Biochemist: The target is a WGR domain-containing protein from Agaricales, possibly just one domain of it: MSSTKRSTKSGPKSRYQIIKDGWGSRTNFQYSYGLKMTPEDIEEGNRILEAFEEQEKLEWEEANKNK

The starting binder is a nanobody, numbered sequentially: QVQLQESGGGLVMTGGSLRLSCAVSGRTFSNYYIAWFRQAPGKEREFVSGMLLVIDKTYSADSVKDRFTISRDKTKNTVYLQMNSLKPEDTAVYYCAAGRLNKKPFPEGPEEYDYWGQGTQVTVSS

Co-folded model of the target and the binder:
């Protein structure tokens, strides 16, 4: 790839991409953490996903500091 | 930028109890795993008990799950290990460790943990 090729990714991974890349589906994500698909456990899963989103944002910012 | 300091170790008789504390300072994110490991002389560090702080979910090695309980005090940024029914084979240096969130939901390997305390000695006499 030429040095002028921009990243195909314009920002940090979305929640959908995080789930897809790591677990394939929201259900698989939930079960890996011992969570069910009840409303309460979905909210717990959302807190974990918020933490992953913050981590992705920081990693993306670090990776783009050198551009 | 996380600093960990263990305390509460000491000498205790078989069958006794001890509570270890891990004071966490620096960045105070609920995005970390905090875990206790232990290392006896001549052995590798082994996982004892951990907590996924973001949802307060705990996990423990089978060998201690009926005797040891991990907990935390959110207001003090402190994690505890309550150790009951202590045995001589529990004698070790106990370490507190912190790791970033990762896709392995309940990491038990020492390589999953980025920050380590200095350790506190626990000695259980027969």
């Amino acid at each position: 790839m030429s040095s002028t090729k921009r990243s195909t990714k314009s920002g940090p991974k979305s929640r959908y991409q995080i789930i897809k890349d790591g677990w394939g589906s929201r259900t698989n994500f939930q079960y890996s953490y011992g969570l069910k698909m009840t409303p309460e456990d979905i909210e717990e899963g959302n807190r974990i996903l918020e933490a992953f989103e913050e981590q992705e944002k920081l990693e993306w910012e670090e990776a783009n500091k050198n551009k | 930028q996380v600093q960990l300091q263990e305390s509460g170790g000491g000498l205790v008789m078989t069958g006794g109890s001890l509570r270890l504390s891990c004071a966490v300072s620096g960045r105070t994110f609920s995005n970390y795993y905090i875990a206790w490991f232990r290392q006896a002389p001549g052995k590798e560090r082994e996982f004892v008990s951990g907590m996924l702080l973001v949802i307060d979910k705990t996990y423990s090695a089978d060998s201690v799950k009926d005797r040891f309980t991990i907990s935390r005090d959110k207001t003090k940024n402190t994690v505890y290990l309550q150790m009951n029914s202590l045995k001589p084979e529990d004698t070790a240096v106990y370490y507190c460790a912190a790791g970033r969130l990762n896709k392995k939901p309940f990491p038990e390997g020492p390589e999953e943990y980025d920050y380590w305390g200095q350790g506190t000695q626990v000695t259980v006499s027969s």

Structural biologist: Every structure and binding effect here is computed rather than measured.

Biochemist: The first candidate is P107L, at a CDR3 proline with no steady target contact. Would it make the binder better?

Structural biologist: Probably not; it looks worse in the prediction. Leucine makes no steady contact either, and the neighbouring F106 loses its packing against target Y33. The proline may hold the loop in a shape that presents F106.

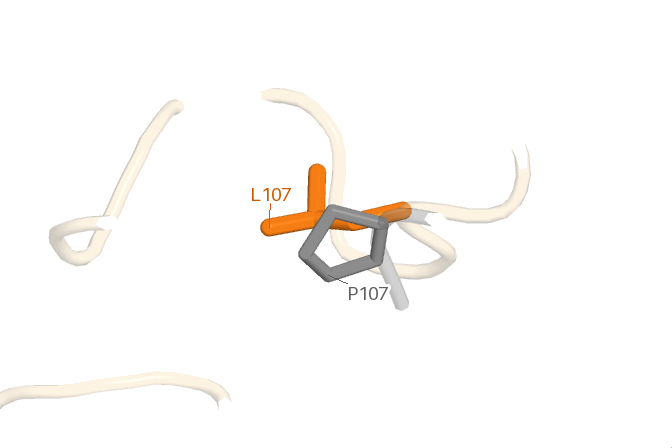
P107L, with no target residue close enough to draw; close-ups show the old side chain in gray, the new in orange and target residues in blue. These views use one predicted model apiece and draw its polar contacts as dashes; a bond that most other predictions lack is treated as absent in the text.

Biochemist: L52 in CDR2 rests against target Y33 and I48. Is binding lower or higher after L52Y?

Structural biologist: Much lower, by prediction. The candidate can't be placed on the target with confidence. I suspect this hydrophobic spot accommodates leucine but not a larger ring with a polar tip.

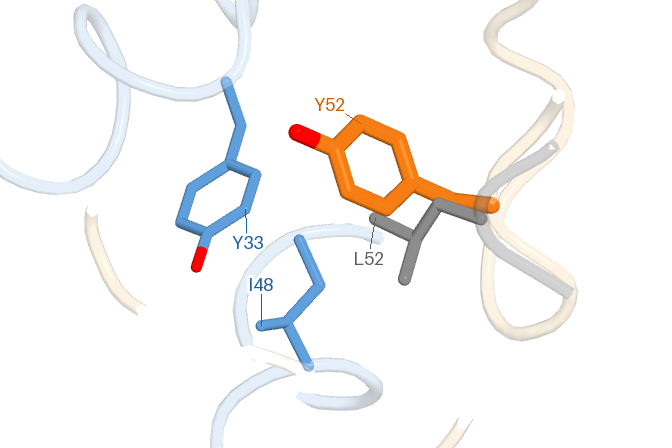
L52Y beside target Y33 and I48.

Biochemist: The binder has its own Y33, in CDR1, which only grazes target Y33. Does Y33G leave binding intact?

Structural biologist: No, it is predicted to impair binding severely, and no reliable pose emerges. So faint a contact doesn't explain that. Perhaps the tyrosine supports the binding loops, which glycine would leave too flexible.

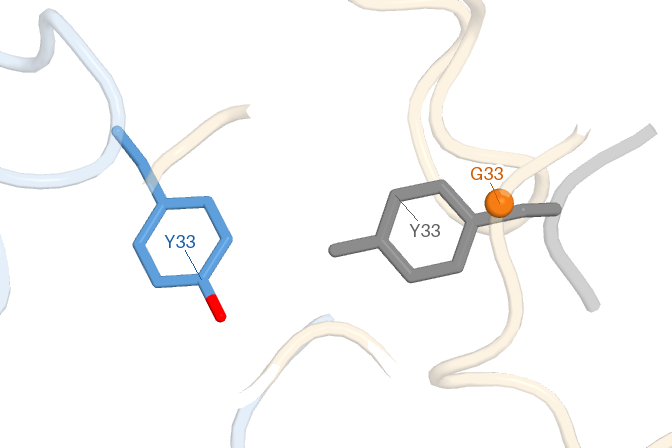
Binder mutation Y33G near target Y33.

Biochemist: I55 in CDR2 lies against target E44, R47 and I48. Would I55V improve the binder?

Structural biologist: Probably, yes; it is predicted to do better and becomes the running best. Valine keeps E44 and I48 but lets go of R47. Elsewhere, binder K57 gains a salt bridge with target E44, and binder N31 meets target E54. Being one carbon shorter may let the loop settle more comfortably against the helix.

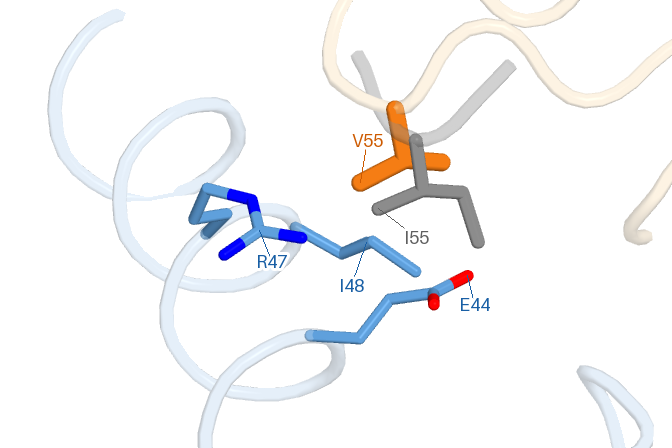
I55V with target E44, R47 and I48.

Biochemist: In that design, K103 in CDR3 contacts target G22. Is binding lower or higher after K103P?

Structural biologist: Higher, in the model, so this is the new running best. Proline packs against target G22 and W23, with a backbone hydrogen bond to W23. Its ring plausibly suits the tryptophan and stiffens the loop. It also removes a positive charge that sits near target K13 in the starting design.

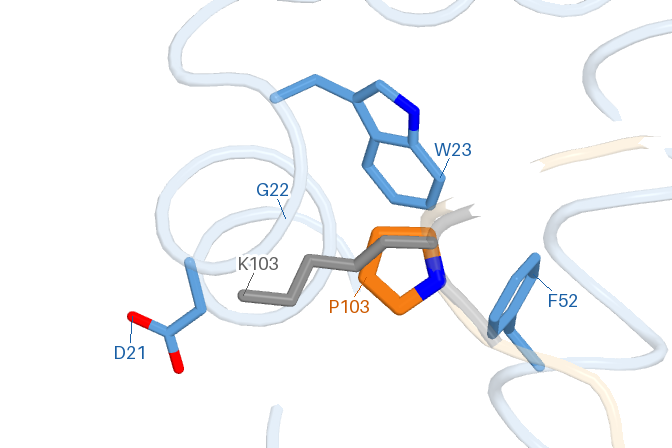
K103P with target D21, G22, W23 and F52.

Biochemist: Nearby, binder P105 sits against target S32 and Y33. Does P105A leave binding intact?

Structural biologist: No, predicted binding falls steeply. Alanine keeps only S32, and binder F106 also loses target Y33. A new hydrogen bond between the binder's Y33 and the target's doesn't compensate. Proline probably both covers the target tyrosine and positions F106.

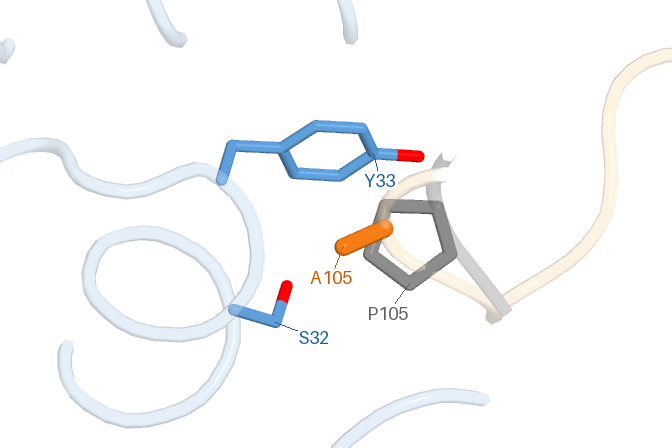
P105A beside target S32 and Y33.

Biochemist: F106 itself leans on target Y33. Would F106D make a better binder?

Structural biologist: Probably not; it looks far worse in the model. Aspartate finds no lasting contact. A short, charged side chain is likely a poor substitute for a ring lying against another aromatic ring.

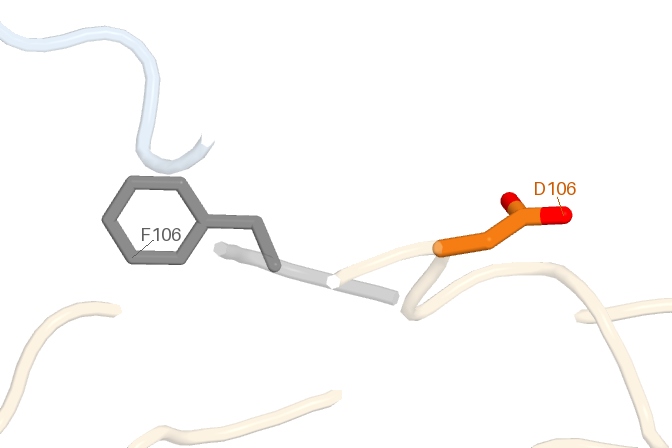
F106D, with the old binder laid onto the new pose and no target residue close enough to draw.

Biochemist: Back in CDR2, V55 touches target E44 and I48. Is binding lower or higher after V55F?

Structural biologist: Far lower, the prediction says, with no trustworthy pose. Valine beats isoleucine here and phenylalanine does badly, which suggests that room against this helix is limited.

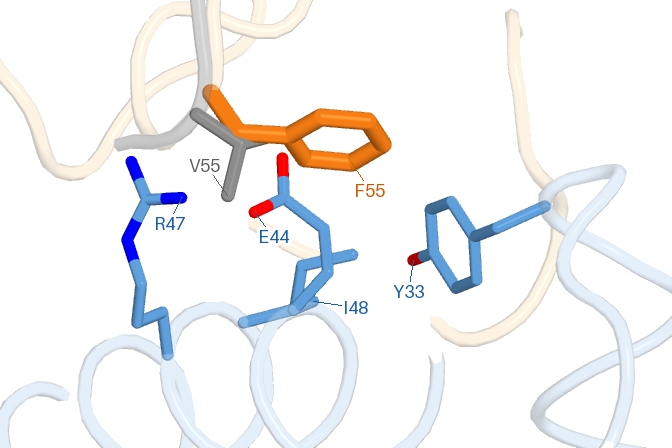
V55F with target Y33, E44, R47 and I48.

Biochemist: This candidate combines binder Y33P and L101G. The tyrosine brushes target Y33, while L101 in CDR3 packs against target A51 and F52 and makes a backbone hydrogen bond to Q55. Does the pair leave binding intact?

Structural biologist: No, the computed loss is large, and the binding pose is uncertain. Glycine removes a hydrophobic side chain from the interface, and proline could distort CDR1. Either might be enough, so I can't divide the blame.

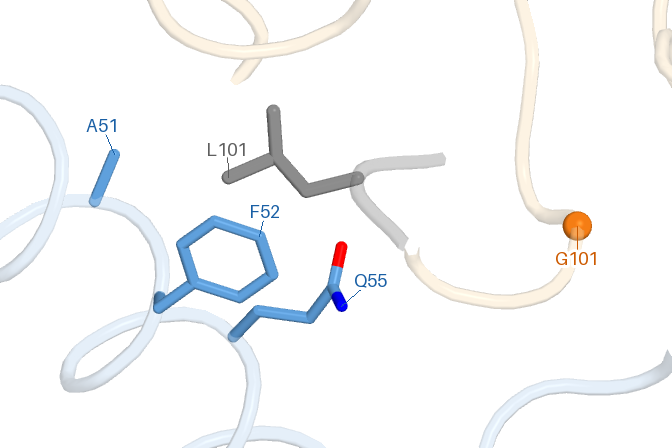
L101G with target A51, F52 and Q55, the variant laid onto the earlier design's pose.

Biochemist: Would L52R, replacing the leucine against target Y33 and I48, make the binder better?

Structural biologist: Probably not; it is predicted to be much worse, without a dependable pose. Arginine would push a long, charged group into a hydrophobic patch. Together with the tyrosine result, that points to a need for something compact and nonpolar.

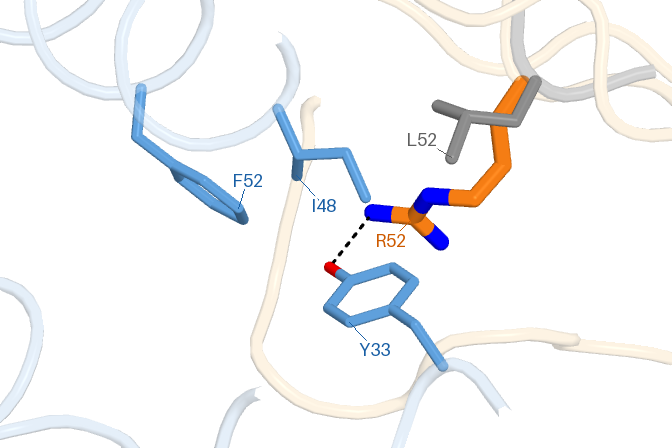
L52R with target Y33, I48 and F52.

Biochemist: Next are R100L and N102M together, both in CDR3. R100 contacts target Q55 and forms a salt bridge with E59; N102 just skims target Y33 and F52. Is binding lower or higher?

Structural biologist: Much lower, as modelled, and no convincing complex emerges. Leucine can't make the salt bridge, and methionine may crowd the loop, but neither mutation is tested alone.

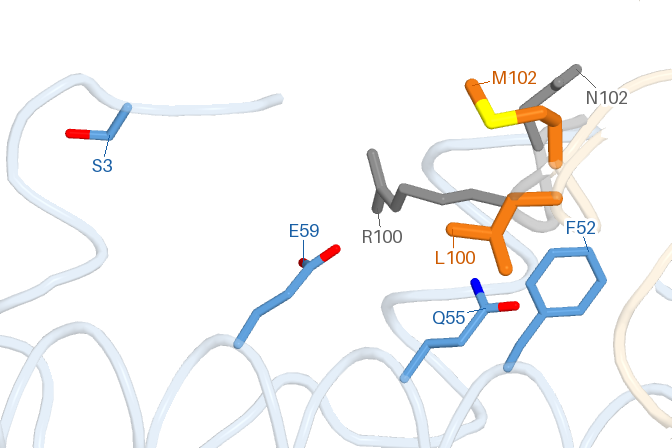
R100L and N102M with target S3, F52, Q55 and E59.

Biochemist: Now N31L with N102S. N31 in CDR1 lies against target E54, and N102 has those light contacts with target Y33 and F52. Does this pair leave binding intact?

Structural biologist: Yes, and it improves predicted binding, so the running best takes both. L31 has no steady target contact, while S102 lightly touches target W23, Y33 and F52. The contacts don't explain the gain. A small serine might fit the loop better, but either mutation could be responsible.

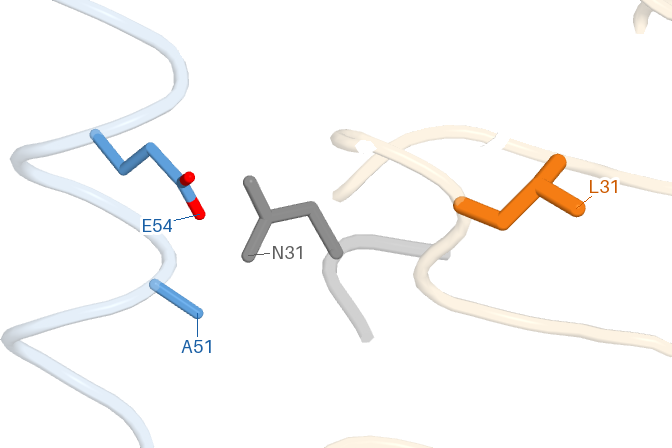
N31L near target A51 and E54.

Biochemist: On this background, binder P105 still sits against target S32 and Y33. Would P105A help now?

Structural biologist: Probably not; the prediction is again far worse. Alanine now holds neither residue, and F106 again slips off target Y33. The hydrogen bond between the two Y33 residues returns, and binder L101 gains packing against target Q55, but neither rescues it. The repeat strengthens the case that the proline organizes this stretch.

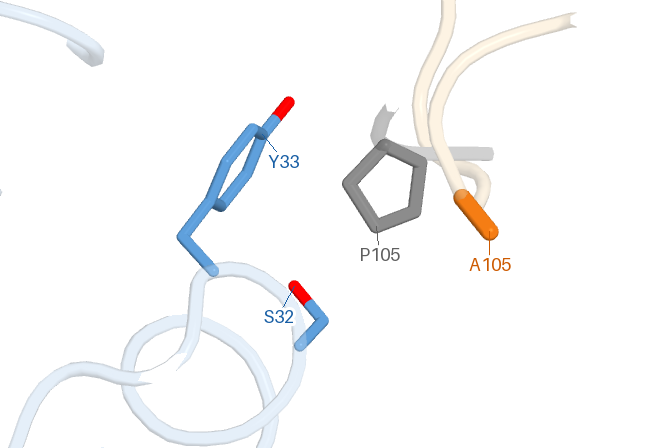
P105A with target S32 and Y33.

Biochemist: G109, farther along CDR3, makes no steady contact with the target. Is binding lower or higher after G109E?

Structural biologist: Neither; it is predicted to be essentially the same, and the running best stands. Glutamate doesn't engage the target either, so its charge presumably stays in solvent.

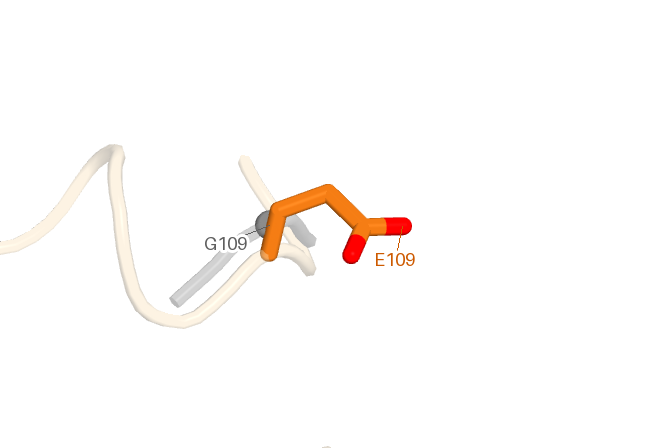
G109E, with no target residue close enough to draw.

Biochemist: S30 in CDR1 makes glancing contact with target L58. Does S30N leave binding intact?

Structural biologist: Yes, essentially untouched in the model, so we keep the serine. Asparagine has no persistent contact, which suggests that the brush with L58 contributes little.

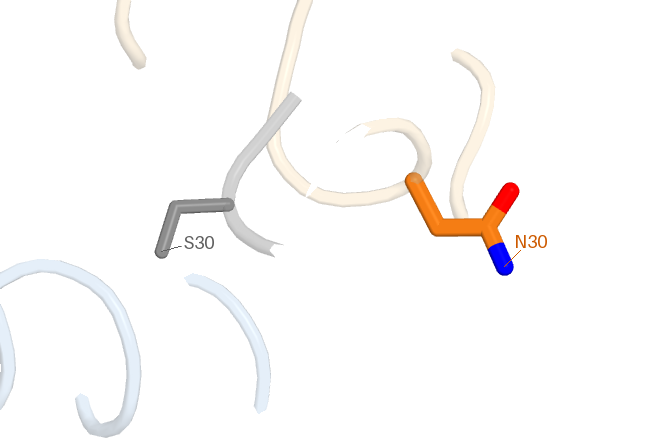
S30N, with the old binder laid onto the new pose and no target residue close enough to draw.

Biochemist: Would F106I, changing the ring that lies against target Y33, make the binder better?

Structural biologist: Probably not; it looks far worse computationally. Isoleucine makes no steady contact, and binder P105 loses target S32 as well. Since both aspartate and isoleucine fall short, the position seems to need phenylalanine's flat shape and reach, beyond mere hydrophobicity.

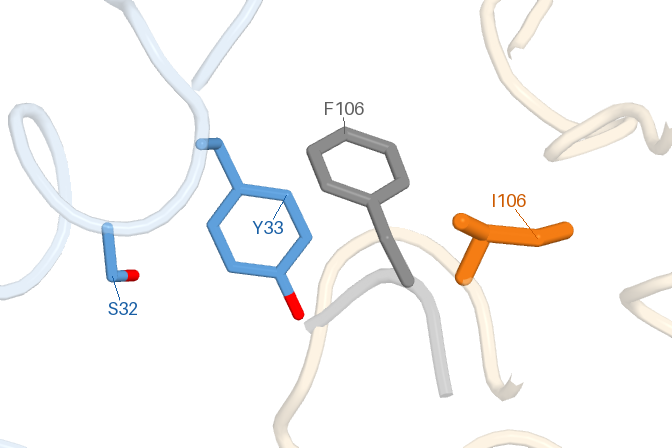
F106I with target S32 and Y33.

Biochemist: Consider binder Y33 again, just grazing target Y33. Is binding lower or higher after Y33F?

Structural biologist: Lower, by prediction, though the drop is smaller than with glycine. Phenylalanine loses even that faint contact. I infer that the ring does some structural work and the hydroxyl adds something, although the contacts don't show what.

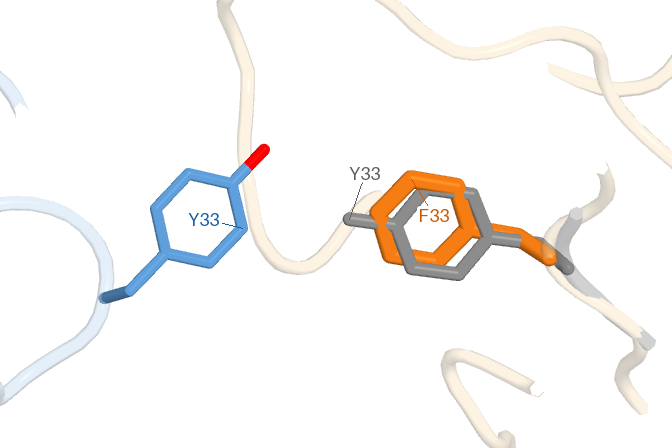
Binder mutation Y33F near target Y33.

Biochemist: Which design comes out best overall?

Structural biologist: The one carrying N31L, I55V, N102S and K103P. It is predicted to bind far better than the start, with a confidently modelled interface. Its sequence is: QVQLQESGGGLVMTGGSLRLSCAVSGRTFSLYYIAWFRQAPGKEREFVSGMLLVVDKTYSADSVKDRFTISRDKTKNTVYLQMNSLKPEDTAVYYCAAGRLSPKPFPEGPEEYDYWGQGTQVTVSS

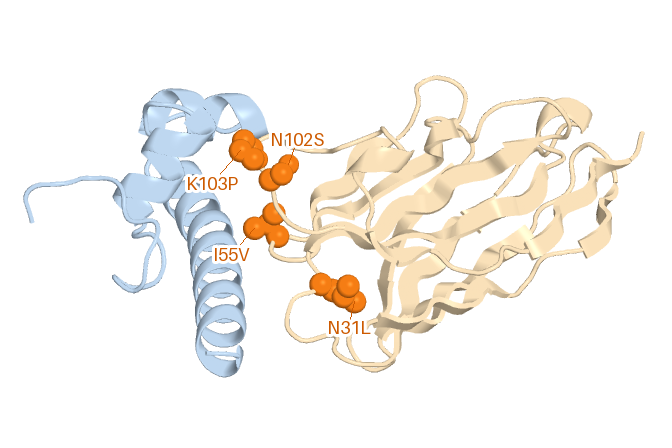
The final complex, with the target in pale blue, the binder in pale orange and side chains that differ from the start as orange spheres.

Biochemist: So what does this target want from a binder?

Structural biologist: The predictions favor close, mostly nonpolar packing against its helices, especially around target Y33 and I48. Binder L52 touches both and seems to need its compact hydrophobic shape. P105 and the aromatic F106 also cover target Y33, probably supported by P107. Binder V54 and V55 meet I48, with small valine preferred at 55. Proline at 103 suits target G22 and W23, and binder L101 covers target A51 and F52.

Around that core, binder K57 and R100 form salt bridges with target E44 and E59. Binder F29 rests on target L58, while binder Y32 packs against target A51 and Q55 and hydrogen-bonds to E54. Those contacts, like V54's and L101's, aren't tested individually. Leucine at binder position 31 and serine at 102 are favored as a pair, and positions 30 and 109 tolerate the polar replacements tried.

The predictions argue against bulk at binder positions 52 and 55, charge at 52 or 106, and giving up the ring at 106 or the prolines at 105 and 107. They also favor keeping the binder's own Y33, which appears to matter far more than its faint contact suggests.